# Fitting a nanobody to a cupin domain

The surface this nanobody covers on its target, a Cupin 2 conserved barrel domain-containing protein, combines loops bearing a phenylalanine and a histidine with a partly hydrophobic stretch of strands and several lysines. Every structure and binding outcome here is computed, not measured.

Target sequence: MKMNIPEQLEFKDDKPATLQLKNTDKQHTIVIGLKKGQILKKHFSATPALLIVLKGLIAFEMEGTTTQVAALNTFDIPPTIPHEVTGVEESIFLLIKDKA

Starting nanobody: QVQLVESGGGLVQAGGSLRLACIASGRTFSIVLMAWFRQAPGKEREFVAAINWRSGRTYYGESVKGRFTISRDNAKNTVYLQMNRLKPEDTAVYFCAANVAGEDSDDEGALTLFWGQGTQVTVSS

The predicted pose of the binder on its target:
């Protein structure tokens, strides 16, 4: 079934926008939307995750190092390491998380 | 929004055991995952163990696998770390941590990590 991410994703002033795309026994895929300057606050995953930027530019911070990730670029998020994401500009990205 | 208070640290001889506890308060219904991290002097904070709050699935760091057991008591909003066969290299401040979902989110996409103040574990040789 078709889903239009921009139509379904509601950007918010006080927190990141989120939209679940797929949530099965084996994987969880979530869309995150950030307004310019918004932060997906520091957290970690118990399992590996893949971040894929669909629109905009984000700053990925992990262990004191910041990596900027532009649209159509990806970042492999290691398990168990706290990280945060800041929207350098209005951004939309996917988080694809293993559930193993 | 969530407060975490650790207890159970102390001094123990190598080969001994300790049991840590962490009591969560506040918006505890929104907790997705509870974990223990540790930080030894001069080292980075290191993952020890985690437990998914809903499913009970557990995860362990390689250095503690087989020796430490994480468990939970949802009724008491408490996570435990049973530490057996302790070694001097397990000496560290142990921090309770929680991934907490936002008010109108039930998933792991918009999580915030909260930390306790830590409890000292010292393993003498």

Numbering is sequential along each chain and follows no antibody scheme. Initially, binder Leu33, Ala35, Phe37, Phe47, Asn99 and Leu113 surround target Phe44. The starting design is the current lead until a mutant surpasses it.

## 1. Asn99Pro + Asp107Lys

Is this mutant at least as good as the current lead?

Result: No, it is predicted to fall far short.

In CDR3, binder Asn99 hydrogen-bonds to the backbone of target Phe44, and binder Asp107 to target Gln20. Proline cannot donate a hydrogen bond, and lysine reverses the charge. The mutant has no reliable placement, and either mutation could be responsible.

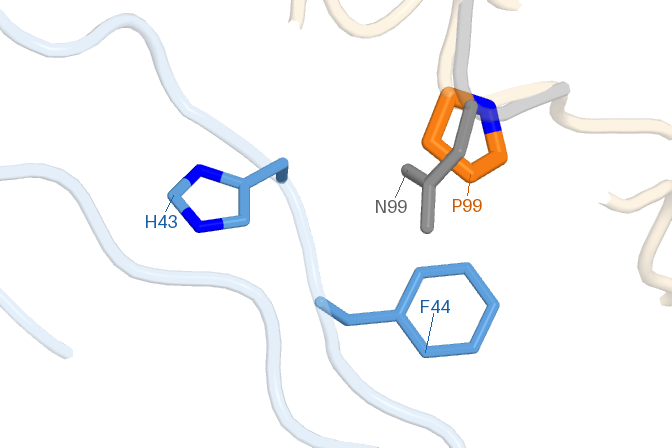
Asn99Pro overlaid on the lead's pose near target His43 and Phe44, with the old side chain gray, the new orange and the target's residues blue. Here and below, any dashes link polar atoms that lie close in one sampled model; the text follows the consensus of the predictions, so the two can differ.

## 2. Glu108Trp + Gly109Phe

Will the target be bound less tightly after these mutations?

Result: Yes, predicted binding is looser.

Both CDR3 positions previously only grazed the target. Tryptophan now rests against target His28 and phenylalanine against target Ile30, but binder Asp104 loses its salt bridge to target Lys12. The added bulk may displace the loop.

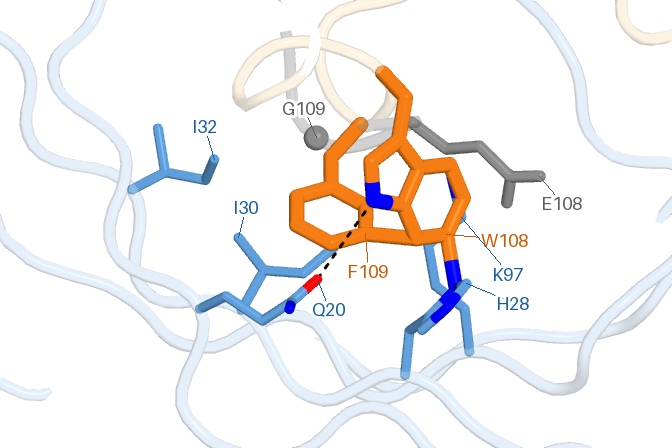
Glu108Trp + Gly109Phe with target His28, Ile30 and Lys97.

## 3. Ala35Met + Asp107Tyr

What consequence does this pair have for binding?

Result: Predicted binding becomes far weaker.

Binder Ala35 sits against target Phe44, where methionine may not fit, while tyrosine replaces the aspartate bonded to target Gln20. No dependable arrangement emerges, so crowding remains an inference.

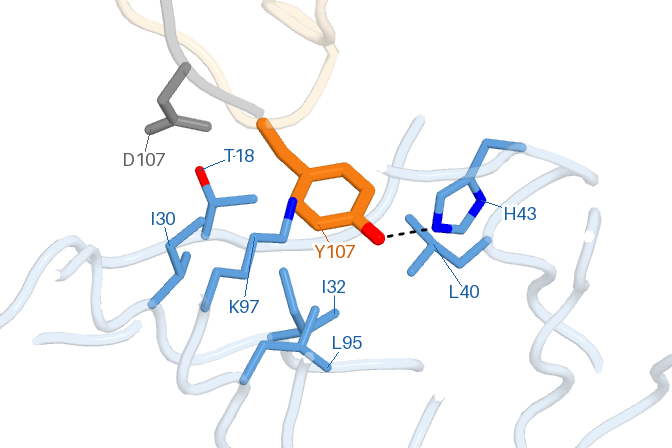
Asp107Tyr with target Thr18, Ile30 and Leu40.

## 4. Leu111Val + Leu113Arg

Does this mutant match or beat the current lead?

Result: No, its predicted binding is far poorer.

Binder Leu111 contacts target His43. Binder Leu113 nestles against target His43, Phe44 and Pro82 and forms a backbone hydrogen bond with target Lys42. Arginine would bring charge into this largely nonpolar niche, though the mutant's contacts are too uncertain to read.

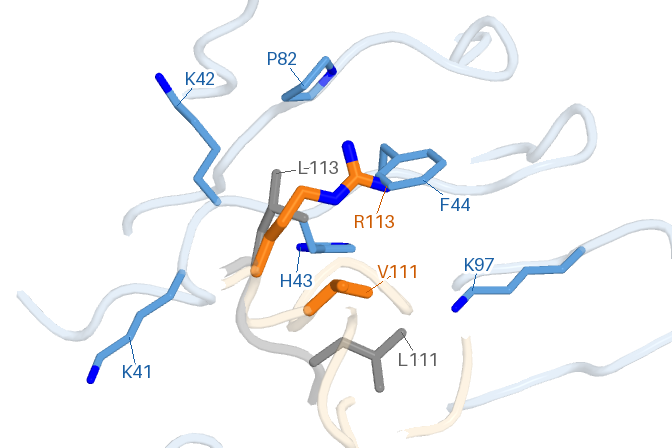
Leu111Val + Leu113Arg overlaid on the lead's pose, with target His43, Phe44 and Pro82.

## 5. Tyr59Ile + Leu113Ala

Does the nanobody's grip loosen with this pair?

Result: Yes, greatly, according to the prediction.

Binder Tyr59, in CDR2, lies against target Ala46 and Thr47. Isoleucine removes its ring, while alanine shortens a side chain beside target Phe44. Lost packing at either site could explain why the mutant finds no convincing position.

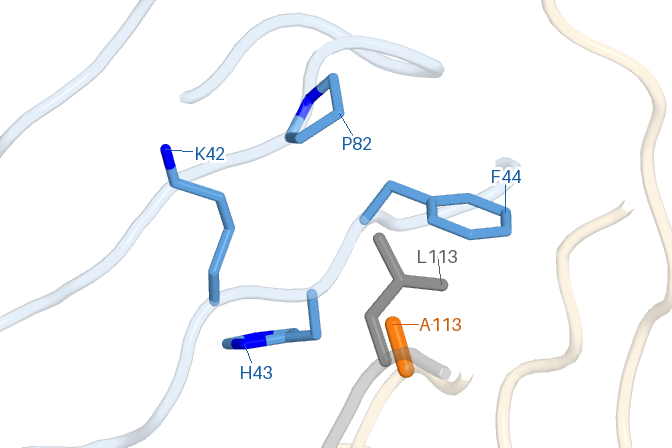
Leu113Ala with target His43, Phe44 and Pro82.

## 6. Asp107Thr + Leu111Lys

How do these mutations affect binding?

Result: Computed binding weakens.

Binder Lys111 still contacts target His43 but lies near target Lys97, suggesting repulsion. Threonine gives up the bond to target Gln20 and only brushes target His28. Binder Asp104 also loses its bridge to target Lys12.

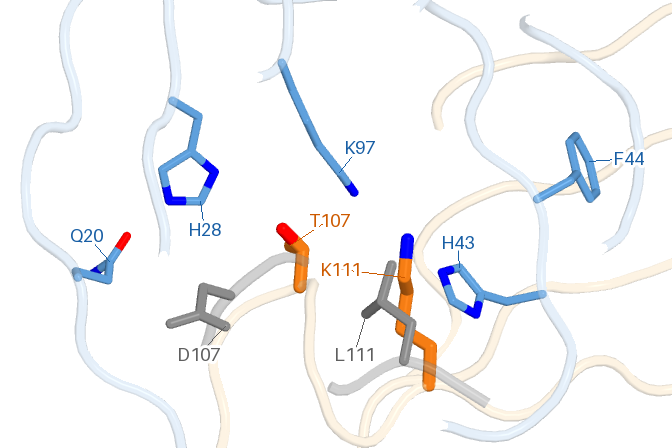
Asp107Thr + Leu111Lys with target Gln20, His43 and Lys97.

## 7. Leu111Asn + Leu113Gln

Does this mutant clear the bar set by the current lead?

Result: No, it is predicted to miss by a wide margin.

Polar amides replace the leucines covering target His43 and Phe44, and the complex cannot be modelled with confidence. The cost of burying amides without hydrogen-bond partners is a plausible cause.

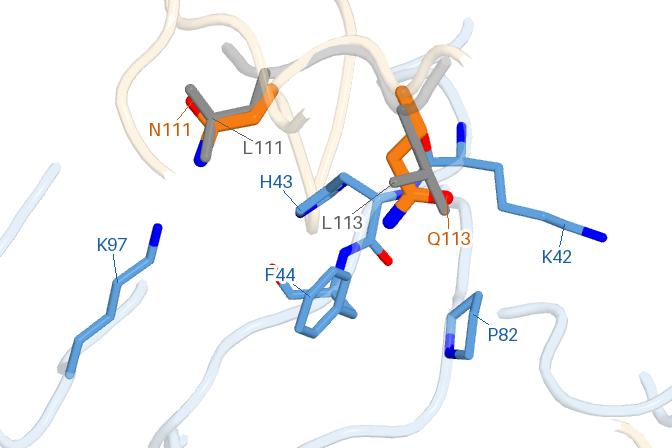
Leu111Asn + Leu113Gln overlaid on the lead's pose, with target His43, Phe44 and Pro82.

## 8. Arg57Val + Asp107Ser

Will this mutant hold the target less tightly?

Result: Yes, a looser hold is predicted.

Binder position 57 only skims the target's C-terminus, before and after. Serine loses the hydrogen bond to target Gln20 and finds no lasting partner, perhaps because it is too short. The bridge from binder Asp104 to target Lys12 disappears again.

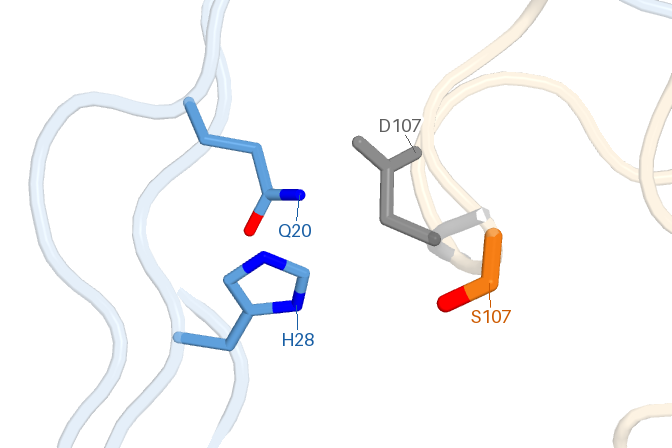
Asp107Ser with target Gln20 and His28.

## 9. Tyr59Arg + Asn99Gly

What happens to binding with this pair?

Result: It is predicted to become much weaker.

Glycine removes the side chain bonded to target Phe44, and arginine replaces the ring against target Ala46 and Thr47. No trustworthy structure results, and the two effects cannot be separated here.

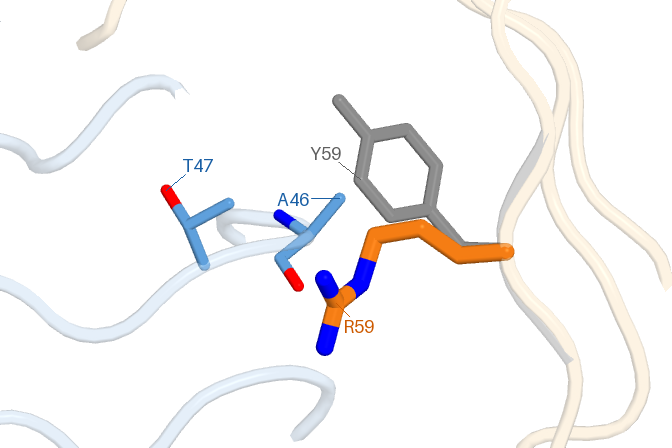
Tyr59Arg overlaid on the lead's pose, with target Ala46 and Thr47.

## 10. Asp104Gly + Leu111Val

Does this mutant measure up to the current lead?

Result: Yes, it is predicted to surpass it, and becomes the current lead.

Valine keeps the contact with target His43. Glycine gives up salt bridges to target Lys12 and Lys15, while binder Glu103 gains a backbone hydrogen bond to target Lys15. A more flexible loop may settle better, though neither mutation is isolated. Since valine is tolerated here, Leu113Arg looks the likelier problem in mutant 4.

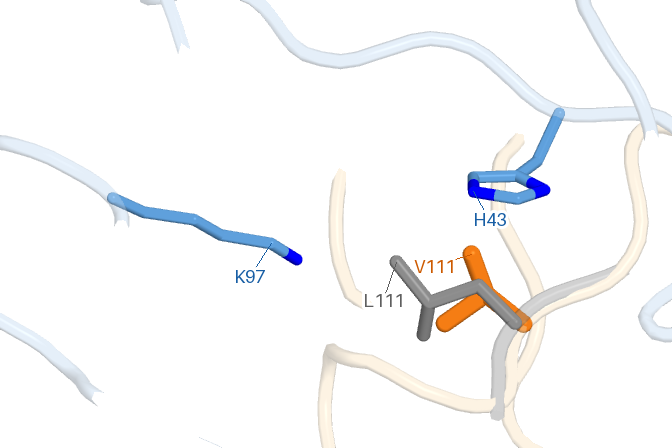
Leu111Val with target His43 and Lys97.

## 11. Tyr59Gly + Leu113Ile

Is the target bound less tightly after this pair?

Result: Yes, far less tightly in the prediction.

Glycine strips away the ring beside target Ala46 and Thr47. Isoleucine stays hydrophobic but branches nearer the backbone, which might spoil the fit at target Phe44. The mutant's placement is too uncertain to tell which matters.

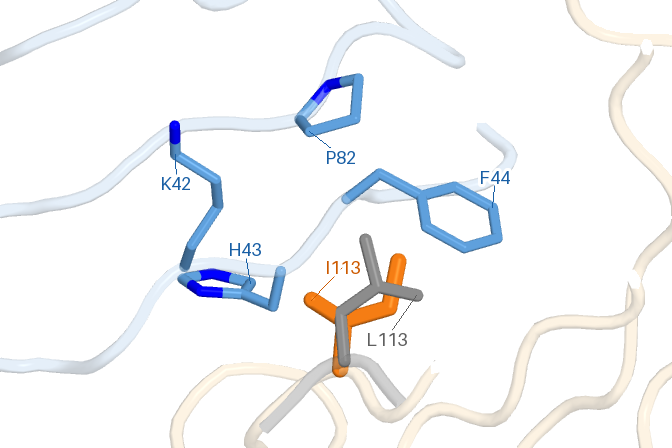
Leu113Ile with target Lys42, Phe44 and Pro82.

## 12. Tyr59Arg

What does this mutation do to binding on its own?

Result: Modelled binding becomes far weaker.

Arginine touches target Ala46 and hydrogen-bonds to its backbone, but loses target Thr47. Binder Phe47 also loses contact with target Phe44. The tyrosine ring may therefore support neighbouring packing that a new hydrogen bond cannot replace.

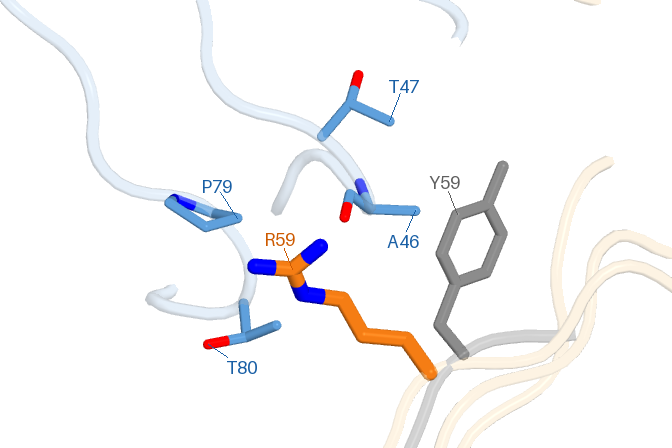
Tyr59Arg with target Ala46, Thr47 and Thr80.

## 13. Gly109Asn + Ala110Leu

Can this mutant at least equal the current lead?

Result: Yes, it is predicted to bind better, and takes over as the current lead.

Two small CDR3 residues that scarcely reached the target now meet it: asparagine against target Ile30, leucine against target Pro16 and Thr18. Filling this space apparently outweighs losing binder Glu103's bond to target Lys15 and a contact that binder Asp107 had formed with target Ile30. Neither mutation can be credited alone.

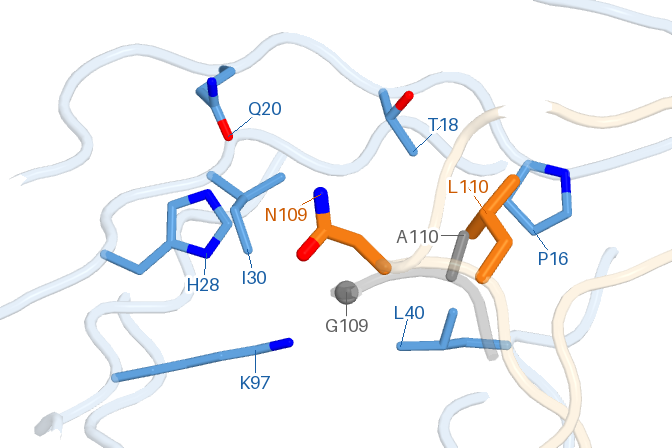
Gly109Asn + Ala110Leu with target Pro16, Thr18 and Ile30.

## 14. Thr112Glu

Will this mutation loosen the hold on the target?

Result: No, predicted binding is tighter, making this the current lead.

Threonine rested against target Lys41. Glutamate keeps that contact and adds a salt bridge to the same lysine, so complementary charge is the likely reason for the gain.

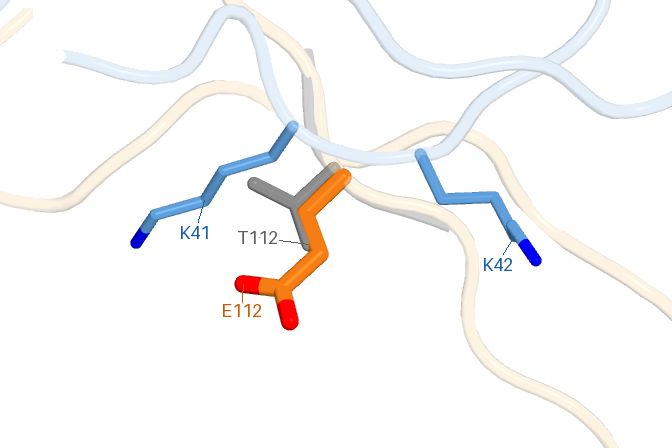
Thr112Glu with target Lys41 and Lys42.

## 15. Asn109Thr + Val111Ala

How does binding respond to this pair?

Result: It is predicted to weaken.

In the current lead, binder Asn109 also hydrogen-bonds to target Lys97. Threonine keeps that bond but trades target Ile30 for target Ile32 and Leu40. Alanine hardly reaches target His43, and binder Asp107 loses a hydrogen bond it had acquired with target Thr18. Either loss could contribute.

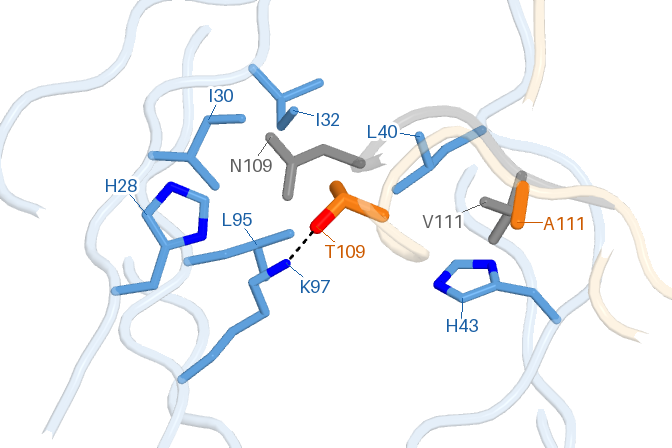
Asn109Thr + Val111Ala with target Ile30, His43 and Lys97.

## 16. Asp107Glu + Leu110Phe

Does this mutant meet the current lead's standard?

Result: No, its computed binding falls short.

Phenylalanine keeps target Pro16 and Thr18 and adds target Lys15 and Leu40, and further contacts appear elsewhere. However, the longer glutamate lets go of target Thr18, and binder Asn109 loses its bond to target Lys97. Those hydrogen bonds may matter more than the extra packing.

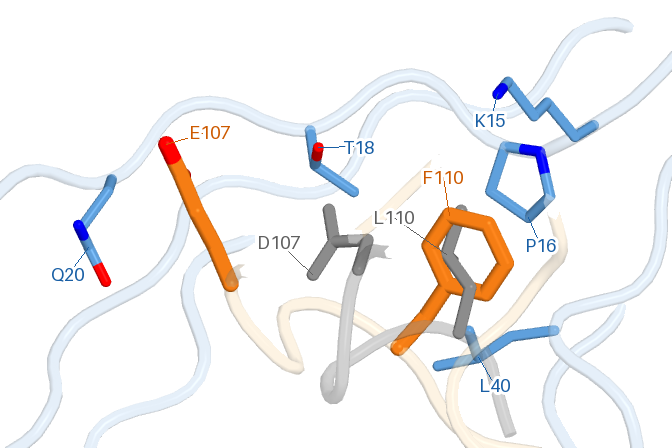
Asp107Glu + Leu110Phe with target Lys15, Pro16, Thr18 and Leu40.

## What this target wants

The best design is mutant 14, carrying Asp104Gly + Gly109Asn + Ala110Leu + Leu111Val + Thr112Glu. It is predicted to bind far better than the start, with a confidently modelled interface.

Final sequence: QVQLVESGGGLVQAGGSLRLACIASGRTFSIVLMAWFRQAPGKEREFVAAINWRSGRTYYGESVKGRFTISRDNAKNTVYLQMNRLKPEDTAVYFCAANVAGEGSDDENLVELFWGQGTQVTVSS

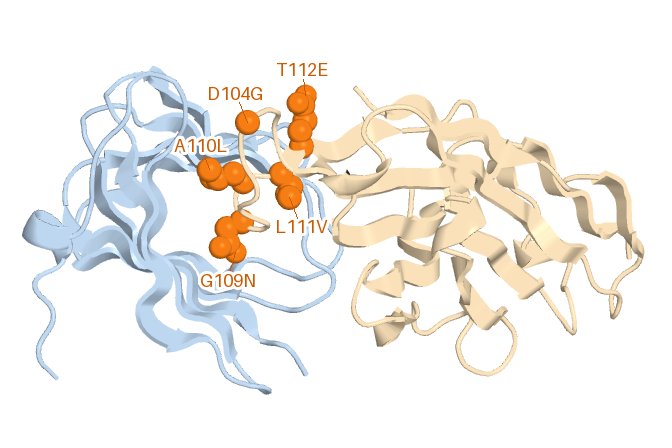
The final complex, with the target pale blue, the binder pale orange and the mutated side chains as orange spheres.

The predictions favor enclosing target Phe44 with binder Leu33, Ala35, Phe37, Phe47 and Leu113, while binder Asn99 bonds to its backbone and binder Tyr59 covers target Ala46. Every mutant altering binder position 35, 59, 99 or 113 fares far worse, although only position 59 is tested alone.

Along CDR3, they favor short hydrogen-bonding side chains at 107 and 109 for target Thr18 and Lys97, leucine at 110 against target Pro16 and Thr18, valine at 111 against target His43, and glutamate at 112 opposite target Lys41. The salt bridges of binder Asp104 appear dispensable.

They argue against crowding the pocket around target Phe44, replacing its leucine, placing positive charge near target Lys97, or adding aromatic bulk at binder positions 108 to 110 at the expense of polar contacts.